# Designing a nanobody against a cyanovirin-N domain-containing protein

The target is a cyanovirin-N domain-containing protein from Aspergillaceae: MRFTSTFLILAAAMGAIAAPNAEPVQLEARDERISVDICSGVNLGNCINIGIYTQHQCYNLNGSPVNDNVKSVRIPNGYRCRFWDSTKCNGGGTGDIQAPGNNNINGGSLSSIKCYKN

The starting binder is a nanobody (VHH): DVQLQASGGGSVQAGGSLRLSCVASQNISIFQKLGWYRQVPGSQRERVALINKRGILYAGSVEGRFTISRDNAKNSIYLQMNNLKPEDSAVYYCRAIGDDTYWGQGTQVTVSS

Predicted complex (target, then binder):
Amino acid sequence: MRFTSTFLILAAAMGAIAAPNAEPVQLEARDERISVDICSGVNLGNCINIGIYTQHQCYNLNGSPVNDNVKSVRIPNGYRCRFWDSTKCNGGGTGDIQAPGNNNINGGSLSSIKCYKN
Amino acid sequence: DVQLQASGGGSVQAGGSLRLSCVASQNISIFQKLGWYRQVPGSQRERVALINKRGILYAGSVEGRFTISRDNAKNSIYLQMNNLKPEDSAVYYCRAIGDDTYWGQGTQVTVSS
């Protein structure tokens, strides 16, 4: 007896196959989910940790303790992020911040973040 | 679309005062942040003052001399600039920030020594 469950494959794609509201399940163009620390103190002090999908997800910081108060950020190796003053990742902001991050950001007006794989 | 119209700029001697006004075409209470920025030729715009839900933020170079305020009933934001210095000379822009960001056209401030 086997398992085919194996299945798997076909099934597998559970995470990869078109969930109705998911990713344009463009399985060929799947974005990665990374973990970023966004901190209200310099030198990675007093942080929140967020999970964010690369390339396409704009993460709205409004309502969090770091909104309008970003002072440092930790970014995983292989990635870069941008912050913006708006909540929808448009207009003015920081430009690219590469891994491993930035320990002293003048981020008193930053309200959204988007990240990208290098 | 949101239109912002800044006014009140002009020429003044060092030590003088000016009051900038910015009128929005929509109710300014819908924005999360309202501010004043300035730009000298060849440089990027710099934040001078910002109002948000945390309070008011000033650039260190203007703190104690400039005061930002708002009047929701008039859809207006103001910048009172006292004890002006030649290095305050710039084009001043008002800004409204929410889901998107909107800029006024700017008003020139020139401070002579």

The site consists mostly of target loops, spanning Asn62 to Asn69, Asp85 to Gly92 and Asn106 to Leu110, together with Ser111 in a strand. The nanobody meets it with all three complementarity-determining regions (CDRs) and framework residue Arg47. Numbering runs sequentially along each chain and follows no antibody scheme.

All structures and binding effects described here come from prediction, and none from experiment. Each mutant is compared with the parent sequence, meaning the best design up to that point, and every substitution is in the binder.

## R54K

What happens when Arg54 in CDR2 becomes lysine?

Predicted affinity is about the same, and the parent sequence stays. Arginine hydrogen-bonds to the target backbone at Pro65 and Asn67 and rests against Asp68 and Asn69. Lysine keeps only the Asn67 bond, which suggests that another long, positive side chain can serve here.

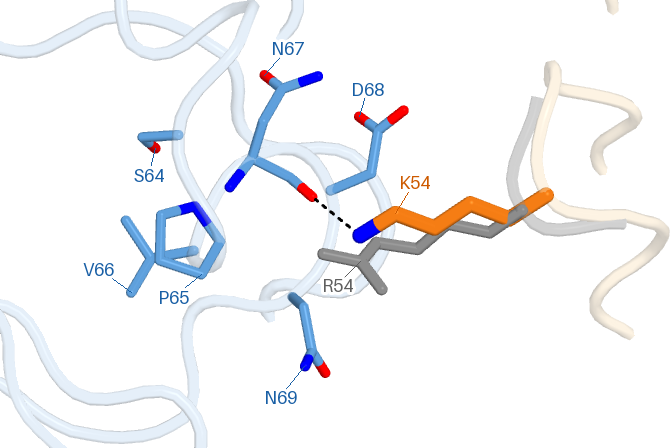
R54K near target Pro65, Asn67, Asp68 and Asn69, with the old side chain gray, the new one orange and target residues blue. Throughout, dashed lines are the polar contacts of just the one model drawn; the text follows the consensus of the predictions, so the two can differ.

## K33N

How does asparagine fare in place of Lys33 in CDR1?

K33N is predicted to impair binding severely and is discarded. Lys33 forms a salt bridge with the target's Asp68, lies against Ser109, and hydrogen-bonds to Ser111 and the Asp85 backbone. The mutant has no reliable docked structure, probably because a short, neutral side chain cannot link these separate stretches of the target.

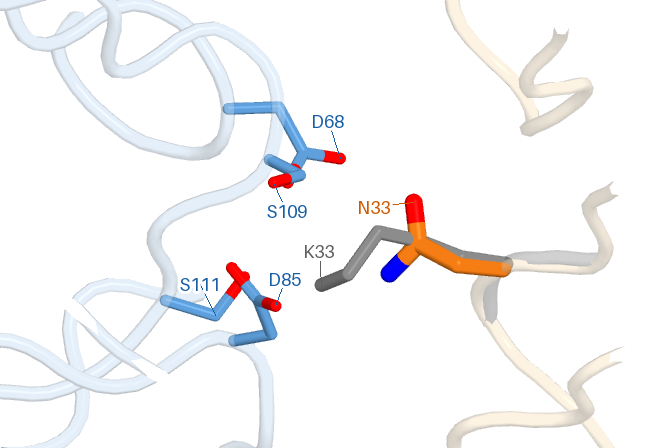
K33N laid onto the parent's pose, with target Asp68, Asp85, Ser109 and Ser111.

## L50F and G98R

What follows from pairing L50F in CDR2 with G98R in CDR3?

The pair is strongly disfavored by the calculation and is dropped. In the parent sequence, Leu50 sits against the target's Ser109, and Gly98 makes a backbone-to-backbone hydrogen bond with Thr87. The mutant cannot be placed with confidence. Added bulk could disturb either close approach, and the two effects cannot be separated.

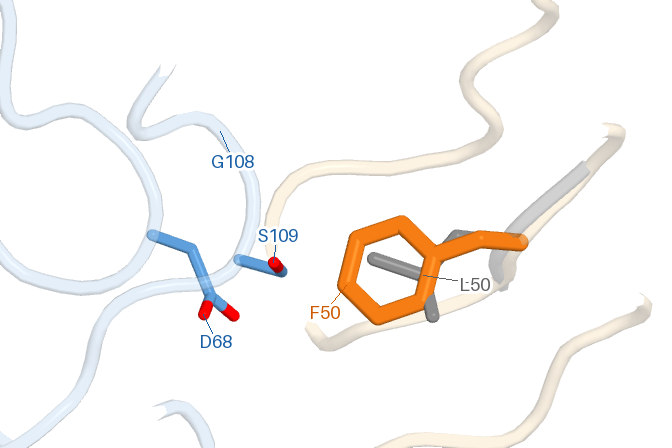
L50F laid onto the parent's pose, with target Asp68, Gly108 and Ser109.

## D100N

What is the effect of swapping Asp100 in CDR3 for asparagine?

Predicted binding hardly changes, so the parent sequence stands. Both side chains hydrogen-bond to the target's Asn90. They have nearly the same shape, and the negative charge appears unnecessary for meeting this neutral partner.

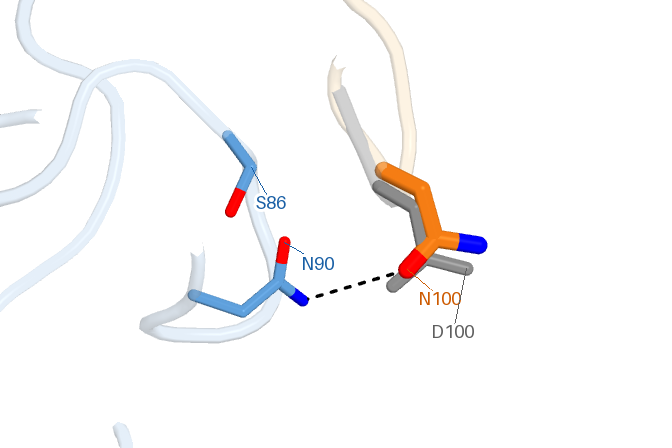
D100N beside target Ser86 and Asn90.

## N52F

What does phenylalanine do at position 52 in CDR2?

Predicted affinity is far lower with N52F, and it is set aside. Asn52 touches the target's Asp68 and hydrogen-bonds to it, whereas the mutant yields no dependable complex. A phenyl ring has no hydrogen-bond donor to offer this polar patch, which may explain the loss.

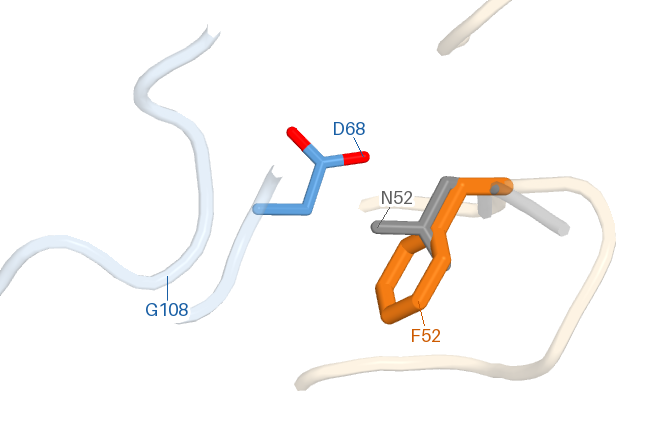
N52F laid onto the parent's pose, with target Asp68 and Gly108.

## Q32L and D100Q

How does the binder respond to Q32L in CDR1 together with D100Q in CDR3?

The combination is predicted to improve binding and becomes the parent sequence. Leu32, like the glutamine before it, only grazes the target's Asn62 and Thr87. Gln100 gives up the hydrogen bond to Asn90 and just brushes that residue and Ser86. Meanwhile, the binder's Lys33 trades its packing against Ser109 for a hydrogen bond to that residue's backbone. These contacts do not clearly explain the gain, and neither substitution can take the credit alone.

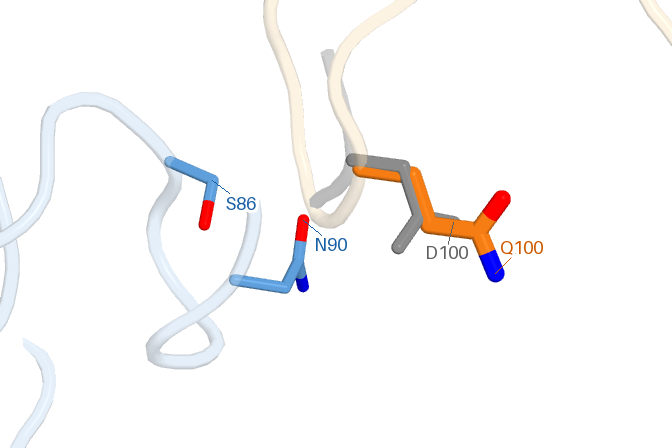
D100Q beside target Ser86 and Asn90.

## L50Y

What comes of changing Leu50 in CDR2 to tyrosine?

L50Y is predicted to diminish binding sharply and is not kept. Leucine fits against the target's Ser109, but with tyrosine the docking is uncertain. Both aromatic residues tried here appear in heavily disfavored mutants, and this one acts alone, so the space probably suits a smaller side chain than a ring.

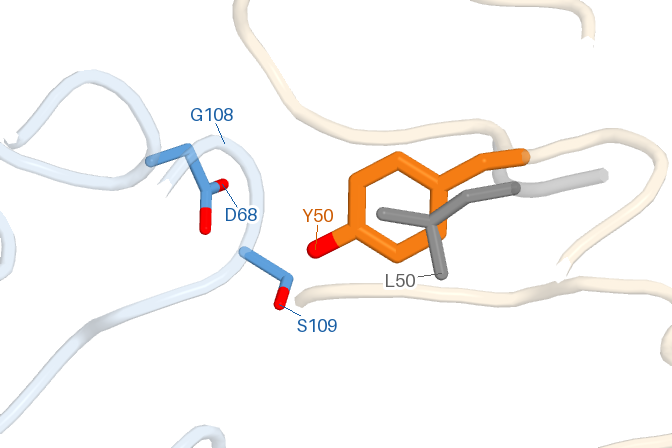
L50Y near target Asp68, Gly108 and Ser109.

## S29L

How does leucine compare with Ser29 in CDR1?

The calculation rates them about equally, and serine stays. Neither makes steady contact with the target, so the added hydrophobic surface has no evident partner. Elsewhere, the binder's Arg54 regains hydrogen bonds to the Pro65 and Asn67 backbone while easing away from Asp68, with no net predicted benefit.

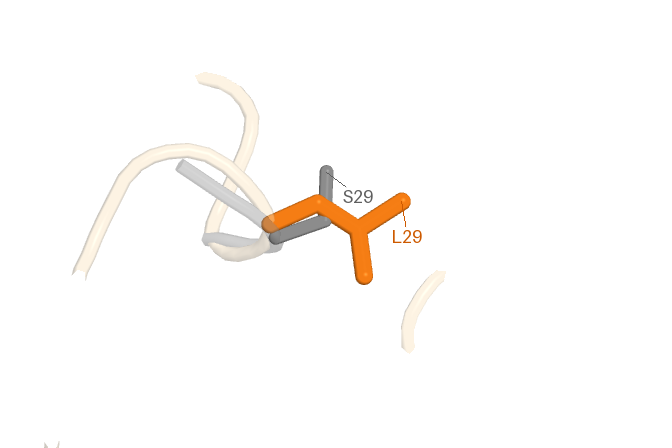
S29L, with the old binder laid onto the new pose and no target residue close enough to draw.

## L32Q and D99M

What happens when position 32 returns to glutamine and Asp99 in CDR3 becomes methionine?

Predicted affinity is lower, and the parent sequence is retained. Position 32 stays at the margin, with glutamine skimming the target's Asn62. Asp99 has a salt bridge with the target's Lys88 and a backbone hydrogen bond to Asn90, whereas methionine keeps only a faint contact with Lys88.

The binder also shifts. Its Tyr37 and Arg47 engage the target's Asp85, and Asn52 bonds to the Gly108 backbone instead of Asp68, while Lys33 and Arg95 lose their packing against Asp68 and Asp85, respectively. The missing salt bridge is a plausible cause, though L32Q may contribute.

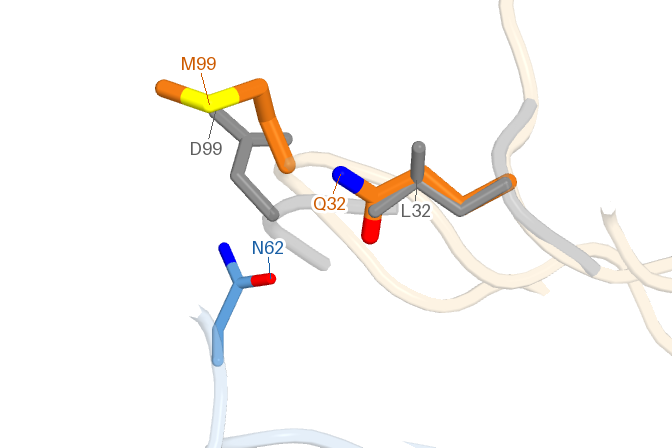
D99M and L32Q, with the old binder laid onto the new pose and target Asn62 drawn.

## N52F and I97F

What results from placing phenylalanine at both position 52 in CDR2 and position 97 in CDR3?

This mutant is predicted to impair binding greatly and is dropped. The parent's Asn52 hydrogen-bonds to the target's Asp68, and Ile97 nestles against Asp85 and Ser86. No trustworthy arrangement emerges for the mutant. Since N52F does similar damage alone, the result says little about I97F.

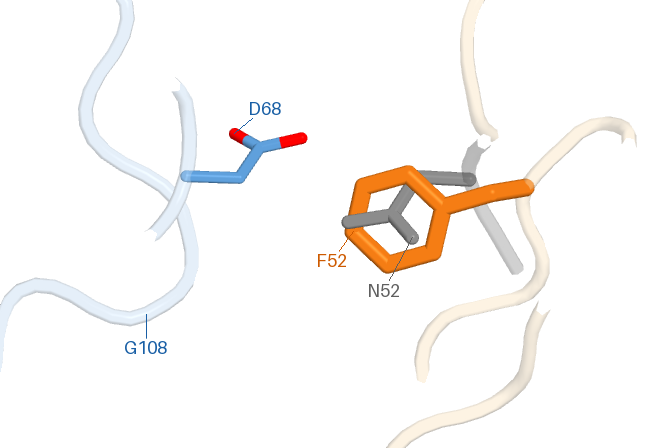
N52F from the double mutant laid onto the parent's pose, with target Asp68 and Gly108.

## N52E

How does glutamate fare at position 52?

The calculation strongly disfavors N52E, so asparagine remains. Asn52 can donate a hydrogen bond to the target's Asp68, while glutamate would bring a second negative charge close to it. Repulsion is a likely reason, although the mutant's placement is too uncertain to show it.

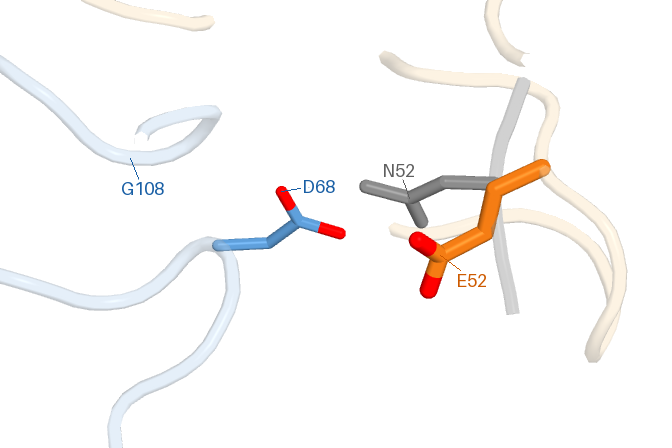
N52E near target Asp68 and Gly108.

## R95F

What does exchanging Arg95 in CDR3 for phenylalanine do?

R95F is predicted to diminish binding and is not carried forward. Arginine lies against the target's Asp85 and forms a salt bridge with it, while phenylalanine scarcely makes contact. The binder moves, bringing its Tyr37 to the target's Asp85, Gly92 and Gly93. It loses Lys33's packing on Asp68, the Asn52 bond to Asp68 and the Gly98 bond to Thr87. The salt bridge therefore seems to help hold the whole binder in position.

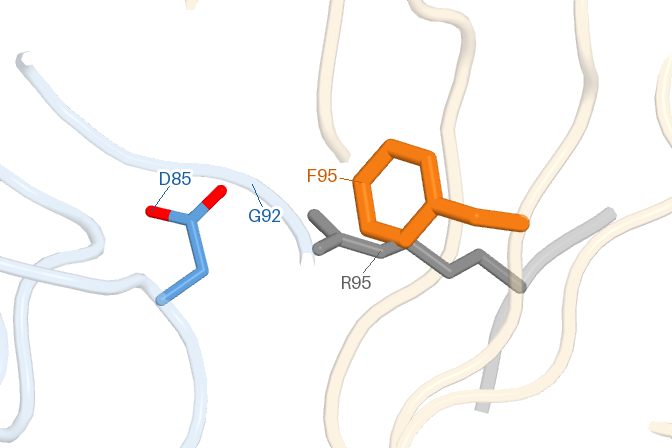
R95F near target Asp85 and Gly92.

## R54G

What is the effect of replacing Arg54 in CDR2 with glycine?

Predicted affinity is much lower, and arginine stays. In the parent sequence it rests against the target's Asp68 and Asn69, and without it the model finds no convincing fit. Because lysine is tolerated, the position probably needs length, positive charge or both. Glycine may also loosen the loop.

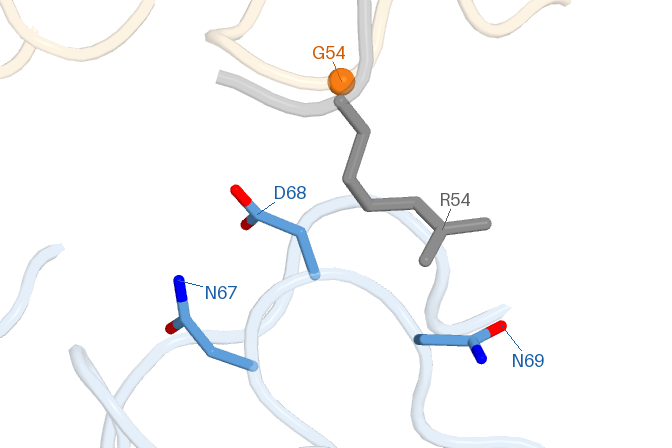
R54G near target Asn67, Asp68 and Asn69.

## K33I and D99E

How do K33I in CDR1 and D99E in CDR3 perform together?

They are predicted to impair binding severely and are discarded. The mutant has no well-defined bound structure. Isoleucine can supply neither Lys33's salt bridge to the target's Asp68 nor its hydrogen bonds to Asp85, Ser109 and Ser111. Glutamate keeps the charge that Asp99 presents to Lys88, but is longer. The K33N result makes the loss of lysine the likelier cause, though D99E is not tested alone.

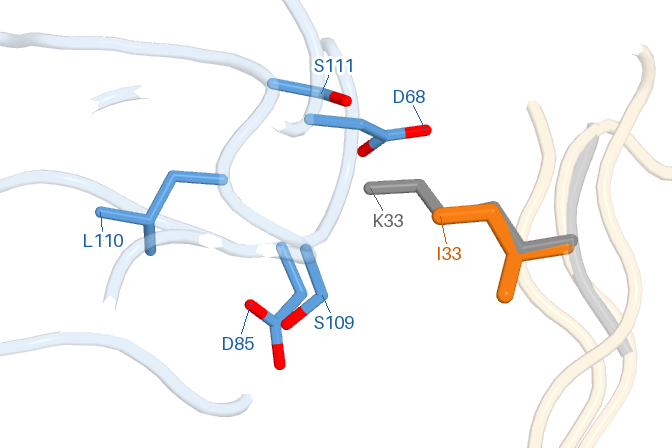
K33I laid onto the parent's pose, with target Asp68, Asp85, Ser109, Leu110 and Ser111.

## T101E

What happens when Thr101 in CDR3 becomes glutamate?

T101E is predicted to boost binding and joins the parent sequence. Threonine only skims the target's Ser86, Asn90 and Gly91. Glutamate settles against Gly91 and hydrogen-bonds to the backbone of Gly92. Glycines leave the main chain accessible, and the longer side chain probably helps by carrying a hydrogen-bond acceptor within reach of it.

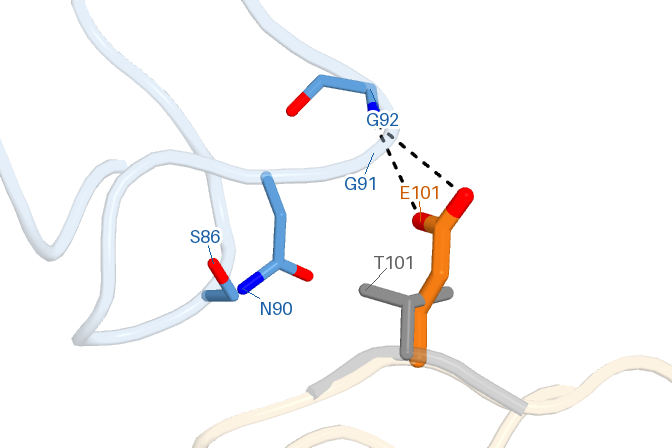
T101E beside target Ser86, Asn90, Gly91 and Gly92.

## N52D

How does aspartate fare at position 52?

Predicted affinity is far lower, so the parent sequence is unchanged. Asn52 touches and hydrogen-bonds to the target's Asp68, but the aspartate mutant cannot be docked reliably. The two side chains are almost identical in size, which points to chemistry as the cause: a donor gives way to a negative charge beside an acidic residue.

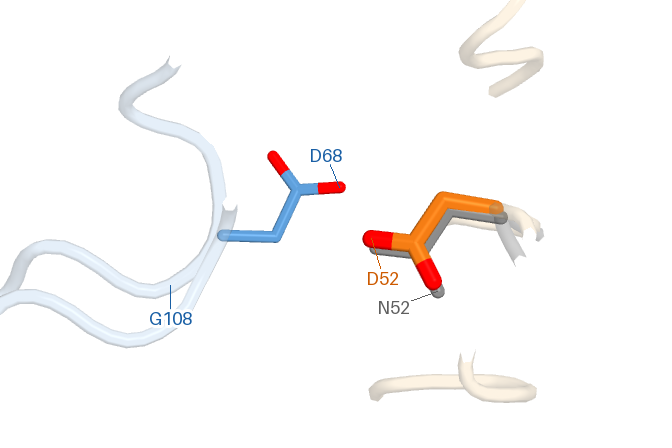
N52D laid onto the parent's pose, with target Asp68 and Gly108.

## N52R

How does arginine fare at position 52?

N52R is strongly favored by the calculation and is carried forward. Where asparagine bonds only to the target's Asp68, arginine stays against that residue and hydrogen-bonds to the backbones of both Asp68 and Gly108, joining two target loops. Its positive charge may also suit the acidic neighbor, although no salt bridge is seen. Together with the phenylalanine, glutamate and aspartate results, this suggests that the position needs a hydrogen-bond donor and has room for a long one.

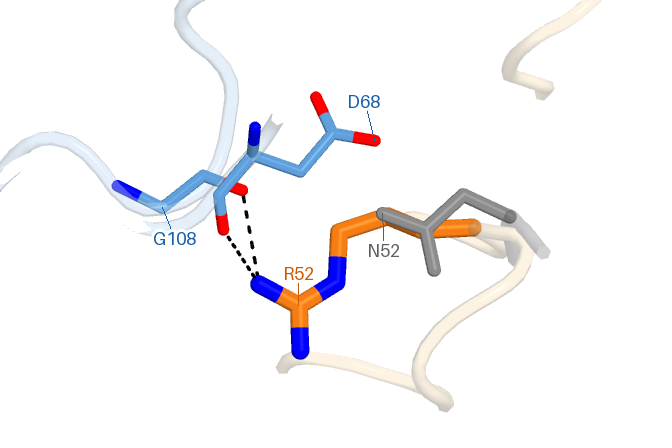
N52R beside target Asp68 and Gly108.

## The final design

The best design overall carries Q32L, N52R, D100Q and T101E: DVQLQASGGGSVQAGGSLRLSCVASQNISIFLKLGWYRQVPGSQRERVALIRKRGILYAGSVEGRFTISRDNAKNSIYLQMNNLKPEDSAVYYCRAIGDQEYWGQGTQVTVSS

Its predicted affinity is far higher than that of the starting binder, and its interface is modelled with confidence.

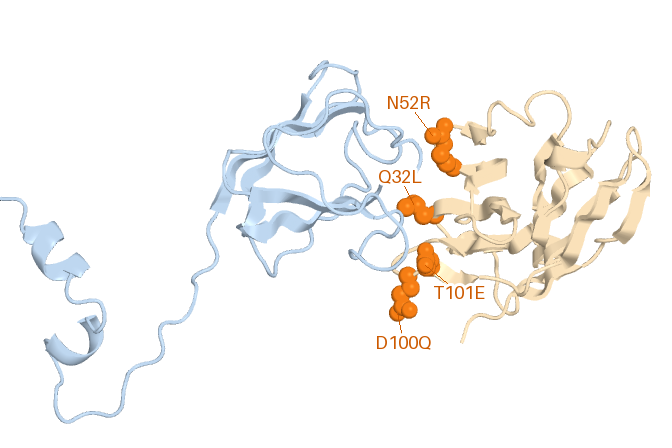
The whole final complex, with the target pale blue, the binder pale orange and side chains that differ from the start as orange spheres.

## What this target wants from a binder

The predictions favor long, positive hydrogen-bond donors around the target's Asp68. The binder's Lys33 supplies the salt bridge and ties in Asp85, Ser109 and Ser111. Arg52 links the Asp68 and Gly108 backbones, and arginine or lysine at position 54 reaches the backbone of Asn67.

In CDR3, the favored pattern pairs opposite charges, with Arg95 facing the target's Asp85 and Asp99 facing Lys88, although the evidence for Asp99 comes only from double mutants. Glu101 adds an acceptor for the Gly92 backbone. Gly98 bonds to Thr87 through the main chain, and the aliphatic Leu50, Leu57 and Ile97 provide close contact with Ser109, Gly108 and the Asp85 loop, respectively. Positions 29 and 100 appear more tolerant, while Leu32 and Gln100 are favored as a pair for reasons that remain unclear.

The predictions argue against losing Lys33, stripping the side chain from position 54, placing an acid at 52, or putting aromatic rings at 50, 52 or 95. On this polar site, they mainly reward matched charges and side chains long enough to hydrogen-bond to the target's backbone.